# A helical minibinder against a winged helix-turn-helix regulator

The target was a winged helix-turn-helix transcriptional regulator from Roseobacteraceae.

Target sequence: MSTDQTIARSFNALAHPRRVRLFRLLIETPERGTSVTALQIATGFEKAALLHHLTVMERAGLITRRRRGSSVAQAITPGPLAAAMAEVTSLTRSATPAVRAV

Starting binder sequence: MTESERYKAEAHRILSRKEELFRRLKKATSEEDKAAINEEIFWLSLDADFLWEKFYEARKREKEQQ

The predicted pose of the binder on its target:
């Protein structure tokens, strides 16, 4: 996966209102995580839509999913998103005309 | 079929394709194959984001018209 794709995937993890809602719920129990069933109850999202959004967040490295008995818990892992934000901030500062010398 | 049902049906087709790709990813042995599969999954996920957004927009309009 390219560097550009890595940055895009990281920002895409929260580039949807429903994923922001999920992030807010997941950060409440960062170490234990939260089951898909609990997220369905809290959000009212259709199951397929919920699974789609969780997959997007997992592929970006924002959450980790692991099986616990008959359920799967989702836990926040924000490192890749933080790294992408730092990279973009660095690039933006380099390109700002008032700061950049000719 | 309603506008929202059409978007949902297409999103489910994308989900089915992604499930096939995840199974292939588990069996892949080369880093080149893994990268290609992951790239396709990523672009399908962007398509699904668009379709779910359109689904909820259409569903809201349909409920307001009822």
């Amino acid at each position: 996966m390219s560097t550009d794709q890595t940055i895009a995937r990281s920002f895409n993890a929260l580039a949807h209102p429903r994923r922001v809602r999920l992030f807010r719920l997941l950060i409440e129990t960062p170490e234990r995580g939260t089951s898909v069933t609990a997220l369905q109850i809290a959000t009212g999202f259709e199951k397929a839509a919920l699974l789609h959004h969780l997959t997007v967040m997992e592929r970006a490295g924002l959450i980790t999913r692991r099986r616990r008995g008959s359920s799967v818990a989702q836990a926040i892992t924000p490192g890749p998103l933080a790294a992408a934000m730092a990279e973009v901030t660095s690039l933006t500062r380099s390109a700002t005309p008032a700061v950049r010398a000719v | 079929m309603t506008e929202s049902e059409r978007y949902k049906a297409e999103a489910h087709r994308i989900l089915s394709r992604k499930e096939e790709l995840f199974r292939r990813l588990k069996k892949a042995t080369s880093e080149e194959d893994k990268a290609a599969i992951n790239e396709e999954i990523f672009w399908l996920s962007l398509d699904a984001d668009f379709l779910w957004e359109k689904f909820y927009e259409a569903r809201k309009r349909e409920k307001e018209q009822q």

All structures and changes in binding described here came from prediction, and none was measured.

## Along the binder's two helices

Trial 1 made the swap K26→A in helix 1 of the binder, and predicted binding was reduced. It replaced a long, positively charged side chain with a methyl group. Neither version could be placed reliably on the target, so no contact explained the difference. The starting design remained the parent sequence, the best so far and the basis for the next swap.

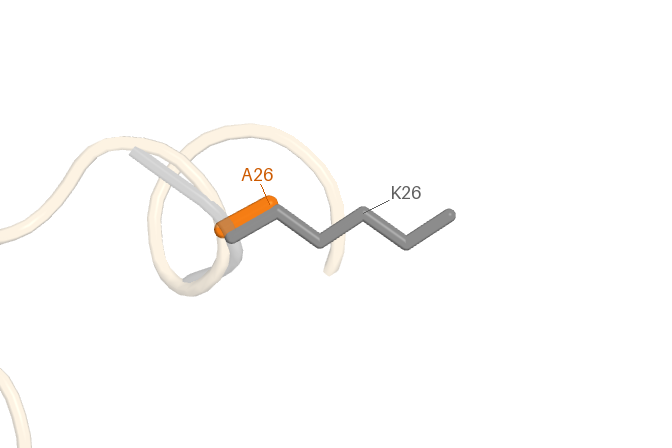
K26→A, with the parent overlaid on the variant's pose and no target residue near enough to draw; close-ups show the old side chain in gray, the new in orange and target residues in blue. These views use one predicted model apiece and draw its polar contacts as dashes; some don't hold up in repeat predictions, and the text doesn't count them.

In trial 2, L46→R + W52→F lowered predicted affinity. The pair added a positive charge to helix 2 and shrank one of its aromatic rings. The binder's position stayed uncertain, and both swaps were set aside.

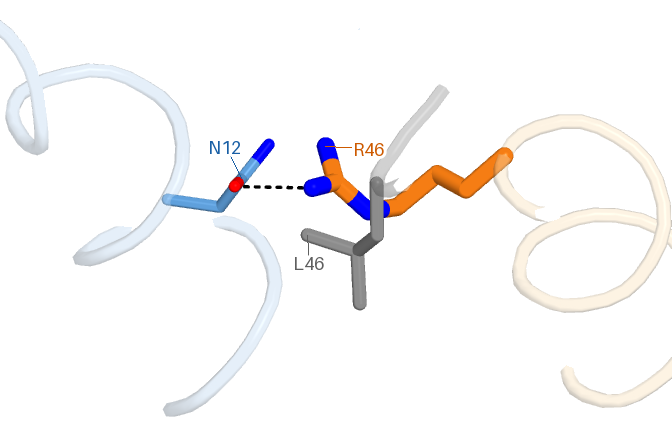
L46→R, shown with target N12.

Trial 3 combined K18→V + D49→E and was expected to hurt binding. Helix 1 exchanged a lysine for a short, branched hydrophobic residue, while an acid on helix 2 grew by one carbon. With no dependable pose to interpret, neither swap could be singled out, and neither was kept.

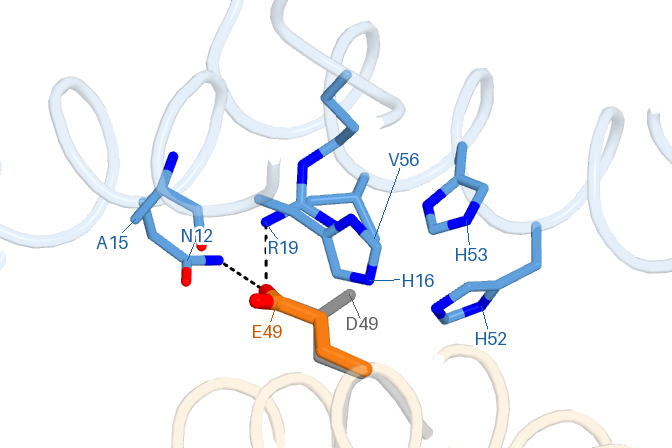
D49→E, with target residues including H16, R19, H52 and H53.

A35→S + L46→R, in trial 4, was predicted to be harmful and was dropped. Both swaps made helix 2 more polar, but the complex remained poorly defined.

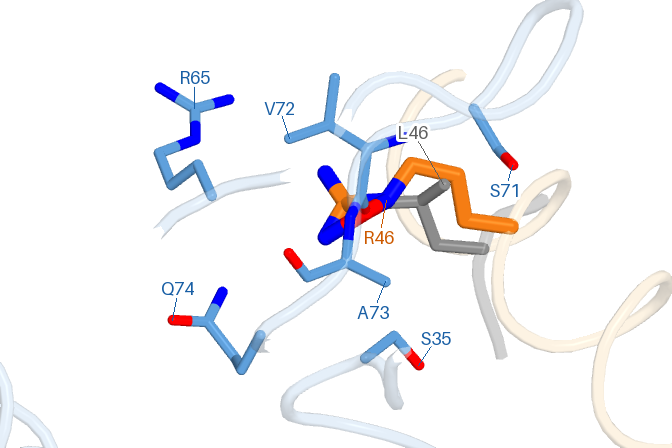
L46→R, with the parent overlaid on the variant's pose, near target residues including S35, R65, S71 and Q74.

Trial 5 tested K8→H + D49→L, which reduced predicted binding. An imidazole replaced a lysine on helix 1, and a hydrophobic group replaced the acid on helix 2. Again there were no trustworthy contacts to compare, and the parent sequence stood.

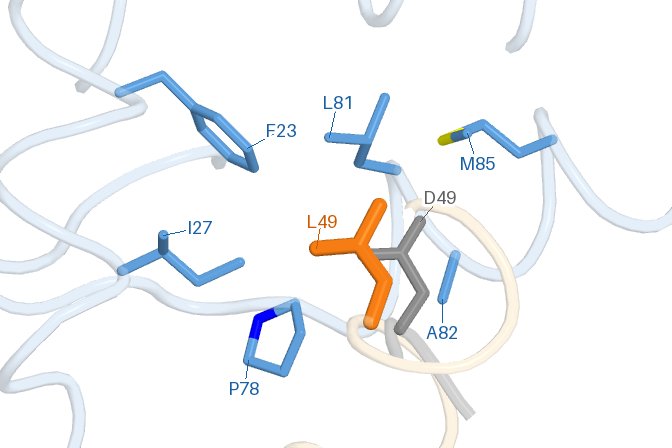
D49→L, with the parent overlaid on the variant's pose, near target residues including F23, I27, L81 and M85.

With E39→D + F42→Y in trial 6, predicted affinity was lower. These conservative helix 2 swaps shortened an acid and added a hydroxyl to a ring. They produced no clear binding mode and were discarded.

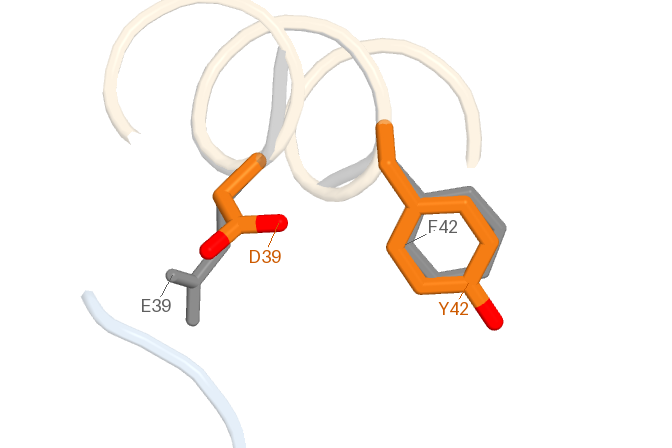
E39→D + F42→Y, with the parent overlaid on the variant's pose and no target residue within drawing range.

Trial 7, F42→Y + F55→G, was also expected to hurt. Glycine removed an aromatic side chain and tends to loosen helices, but without a reliable pose the cause stayed open. The starting design was still the parent sequence.

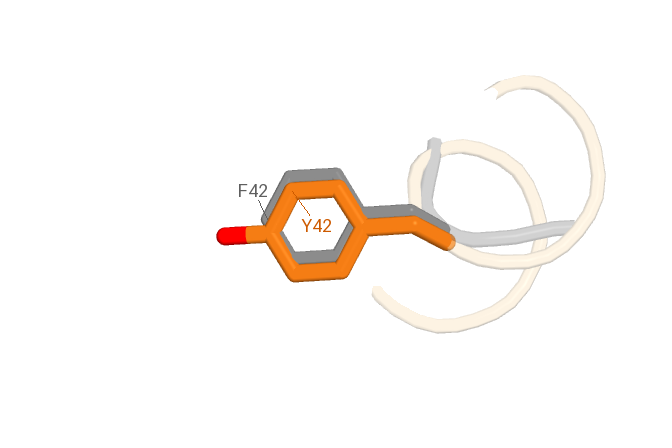
F42→Y, with the parent overlaid on the variant's pose and no target residue nearby.

## Binder position 18 and the face of helix 2

Trial 8 made the single swap K18→Y, and predicted binding was greatly improved. Where the lysine version had no well-defined position, this one docked convincingly, with Y18 on helix 1 hydrogen-bonded to target H52. Tyrosine presents a hydroxyl on a rigid ring, which suits a histidine partner and may have helped settle the pose. This variant became the parent sequence.

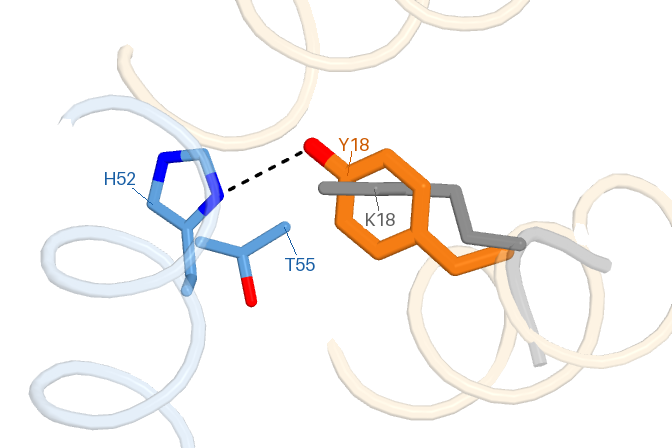
K18→Y, beside target H52 and T55.

In trial 9, D33→E left predicted binding essentially unchanged. Neither acid made a lasting contact with the target from this helix 2 position, so the extra length probably had little to act on. D33 was retained.

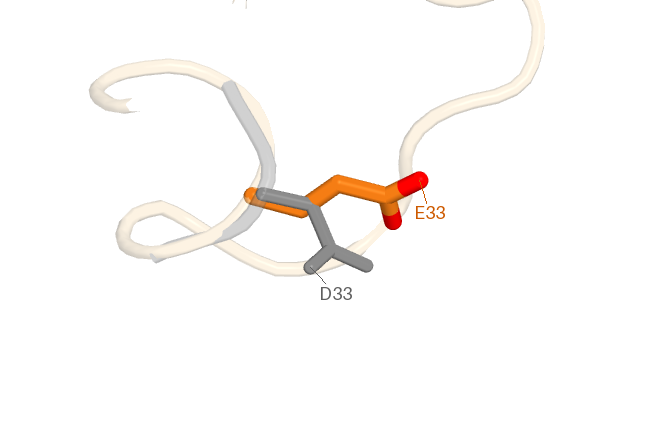
D33→E, with no target residue close enough to show.

Trial 10 applied L46→R + W52→F to the Y18 parent, and predicted affinity was higher. Binder L46 had only grazed target N12, whereas R46 hydrogen-bonded to it, a natural pairing of a long donor with an amide. Binder W52 had rested against target E46, A48, A49 and H52; the smaller F52 kept to A48, A49 and H52. Elsewhere, binder K8 and Y56 gained packing against target E46, and binder L15 against target H52.

The smaller ring may have let its neighbours settle closer, although the two swaps could not be credited separately. Both were carried forward. The same pair had been unfavorable in trial 2, suggesting that its value depended on the rest of the binder supporting the pose.

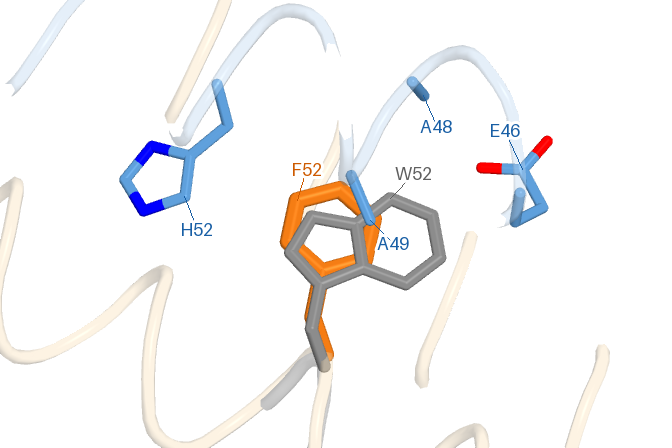
W52→F, with target E46, A48, A49 and H52.

Trial 11 introduced Y18→K + Y56→A, and predicted binding was sharply reduced. In the parent sequence, binder Y18 lay against target H52. Binder Y56, on helix 2, packed against target R18, E46 and A49 and hydrogen-bonded to the backbone of E46. The variant lost its defined pose and was rejected. Alanine could supply neither the ring nor the hydroxyl of Y56, but that need not have been the cause: restoring K18 by itself recreated the trial 2 sequence, which had also lacked a clear pose.

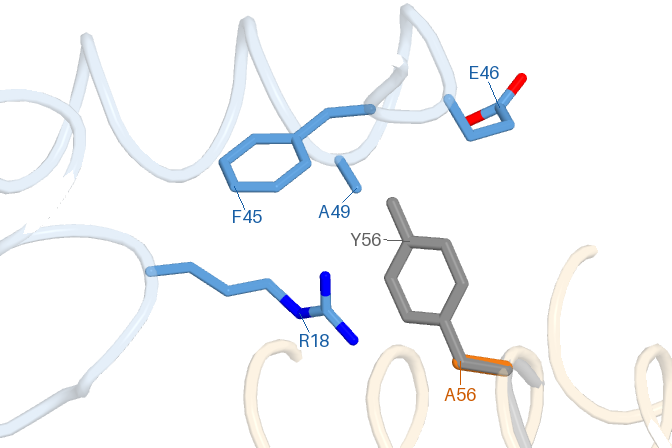
Y56→A, with the variant overlaid on the parent's pose, among target R18, F45, E46 and A49.

## The flanks of the binding face

L25→V, in trial 12, was predicted to be harmless but brought no gain. Leucine and valine at this helix 1 position both merely brushed target R59, so side-chain size seemed to matter little. L25 stayed.

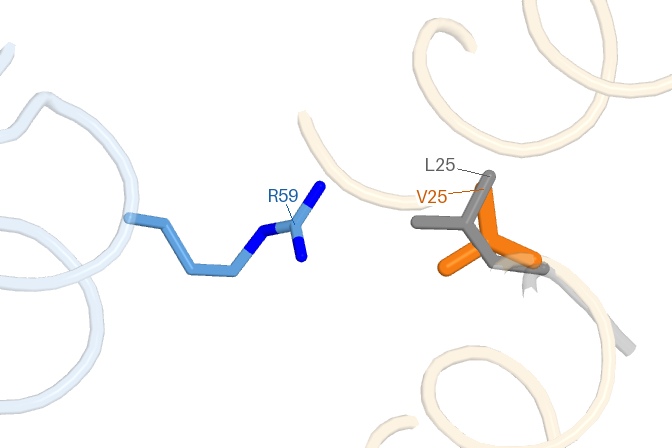
L25→V, next to target R59.

Trial 13 paired Y18→K + L51→V, and predicted binding was improved. The contacts did not explain why. Binder K18 only skimmed target H52 and V56, giving up the tyrosine's packing on H52, and neither L51 nor V51 on helix 2 engaged the target steadily.

The result did show that Y18 was dispensable in this setting. The variant also differed from the poorly defined trial 2 sequence only by L51→V, which pointed to an indirect contribution from valine, perhaps through the packing of the binder's own helices. It became the parent sequence.

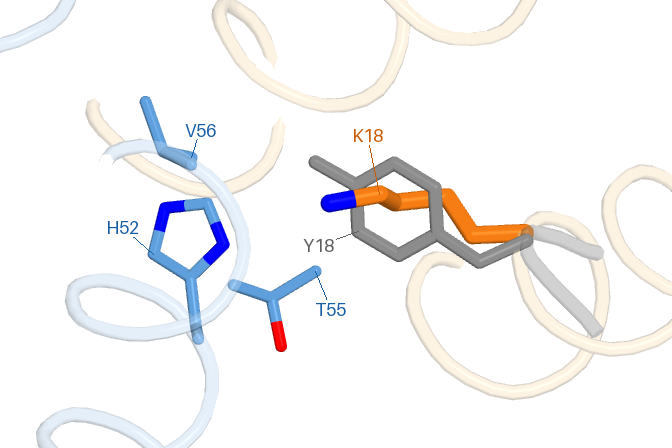
Y18→K, with target H52, T55 and V56.

In trial 14, predicted affinity was about the same after A35→S. Binder A35, on helix 2, had made only glancing contact with target Q5, while serine hydrogen-bonded to it through both side chain and backbone. However, binder N38 lost its hydrogen bond to target R59, and binder I41 lost its packing on that arginine. The gains and losses may have cancelled, and the swap was not adopted.

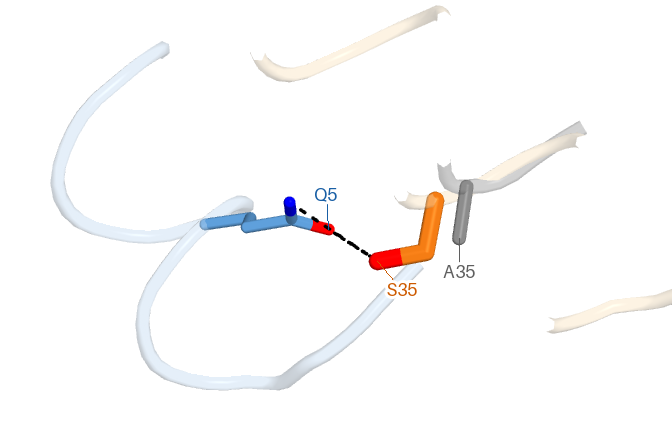
A35→S, beside target Q5.

Trial 15, N38→Y + D49→N, was expected to hurt binding severely. In the parent sequence, binder N38 touched target M1 and hydrogen-bonded to target R59. Binder D49 packed against target H16, formed a salt bridge with R19 and hydrogen-bonded to H52. The variant could no longer be positioned reliably and was discarded.

Asparagine kept the approximate shape of D49 but removed the charge that paired with R19, while tyrosine put a bulky ring where a small amide had fitted. Either could have been responsible. The swaps to E and L at position 49 had also come in unfavorable pairs, so the importance of aspartate remained an inference.

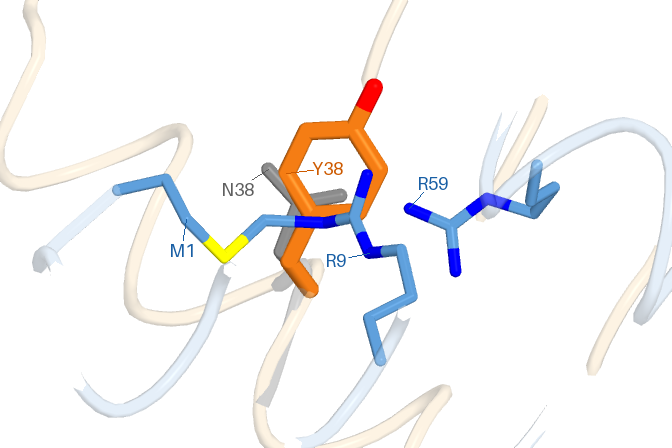
N38→Y, with the variant overlaid on the parent's pose, near target M1, R9 and R59.

Trial 16 made R13→E + D33→E, and predicted binding was effectively unchanged. Neither binder position held a steady target contact before or after, which probably explained why even a charge reversal on helix 1 was tolerated. The backbone of binder A35 gained a hydrogen bond to target Q5 without evident benefit, and the parent sequence was kept.

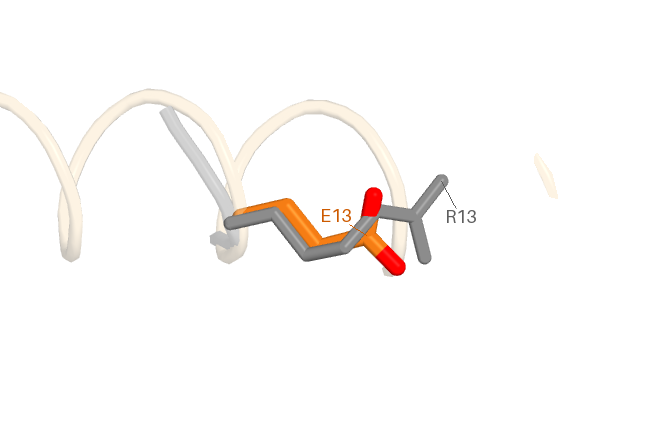
R13→E, with no target residue near enough to appear.

## The whole interface

The best design came from trial 13 and carried L46→R + L51→V + W52→F relative to the start, with position 18 back at lysine. Its predicted binding was greatly improved over the starting design, and its modelled interface was well defined.

Final binder sequence: MTESERYKAEAHRILSRKEELFRRLKKATSEEDKAAINEEIFWLSRDADFVFEKFYEARKREKEQQ

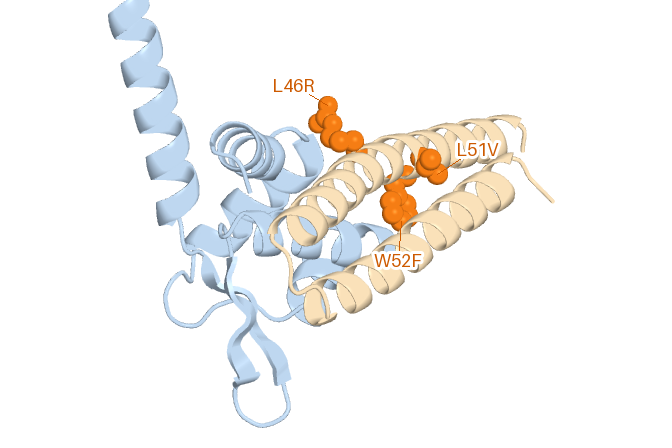
The final complex, with the target in pale blue, the binder in pale orange and side chains that differ from the start as orange spheres.

The predictions favored a binder that led with helix 2 and met the target's basic patch with acids. Binder D49 paired with target R19 and hydrogen-bonded to H52, while binder E53 paired with target R18 and hydrogen-bonded to H16. Polar side chains served at binder R46, which reached target N12, and binder N38, which reached target R59. Binder K8 added a salt bridge to target E46.

Aromatic and aliphatic groups supplied the packing. Binder L15, A48 and F52 gathered around target H52, with F52 also covering target A48 and A49. Binder F55 and Y56 met target E46, Y56 also bonding to its backbone. Binder F42 lay on target A8, R9 and N12, and binder F22 and I41 on target R59. Many of these roles were read from the modelled structure and never tested singly.

The predictions favored R46 and F52 when accompanied by Y18 or V51. They argued against neutralizing D49 while enlarging N38, and against removing Y18 and Y56 together. The swaps tried at binder positions 13, 25, 33 and 35 offered no predicted gain on their own or away from the main binding face, even where new hydrogen bonds formed.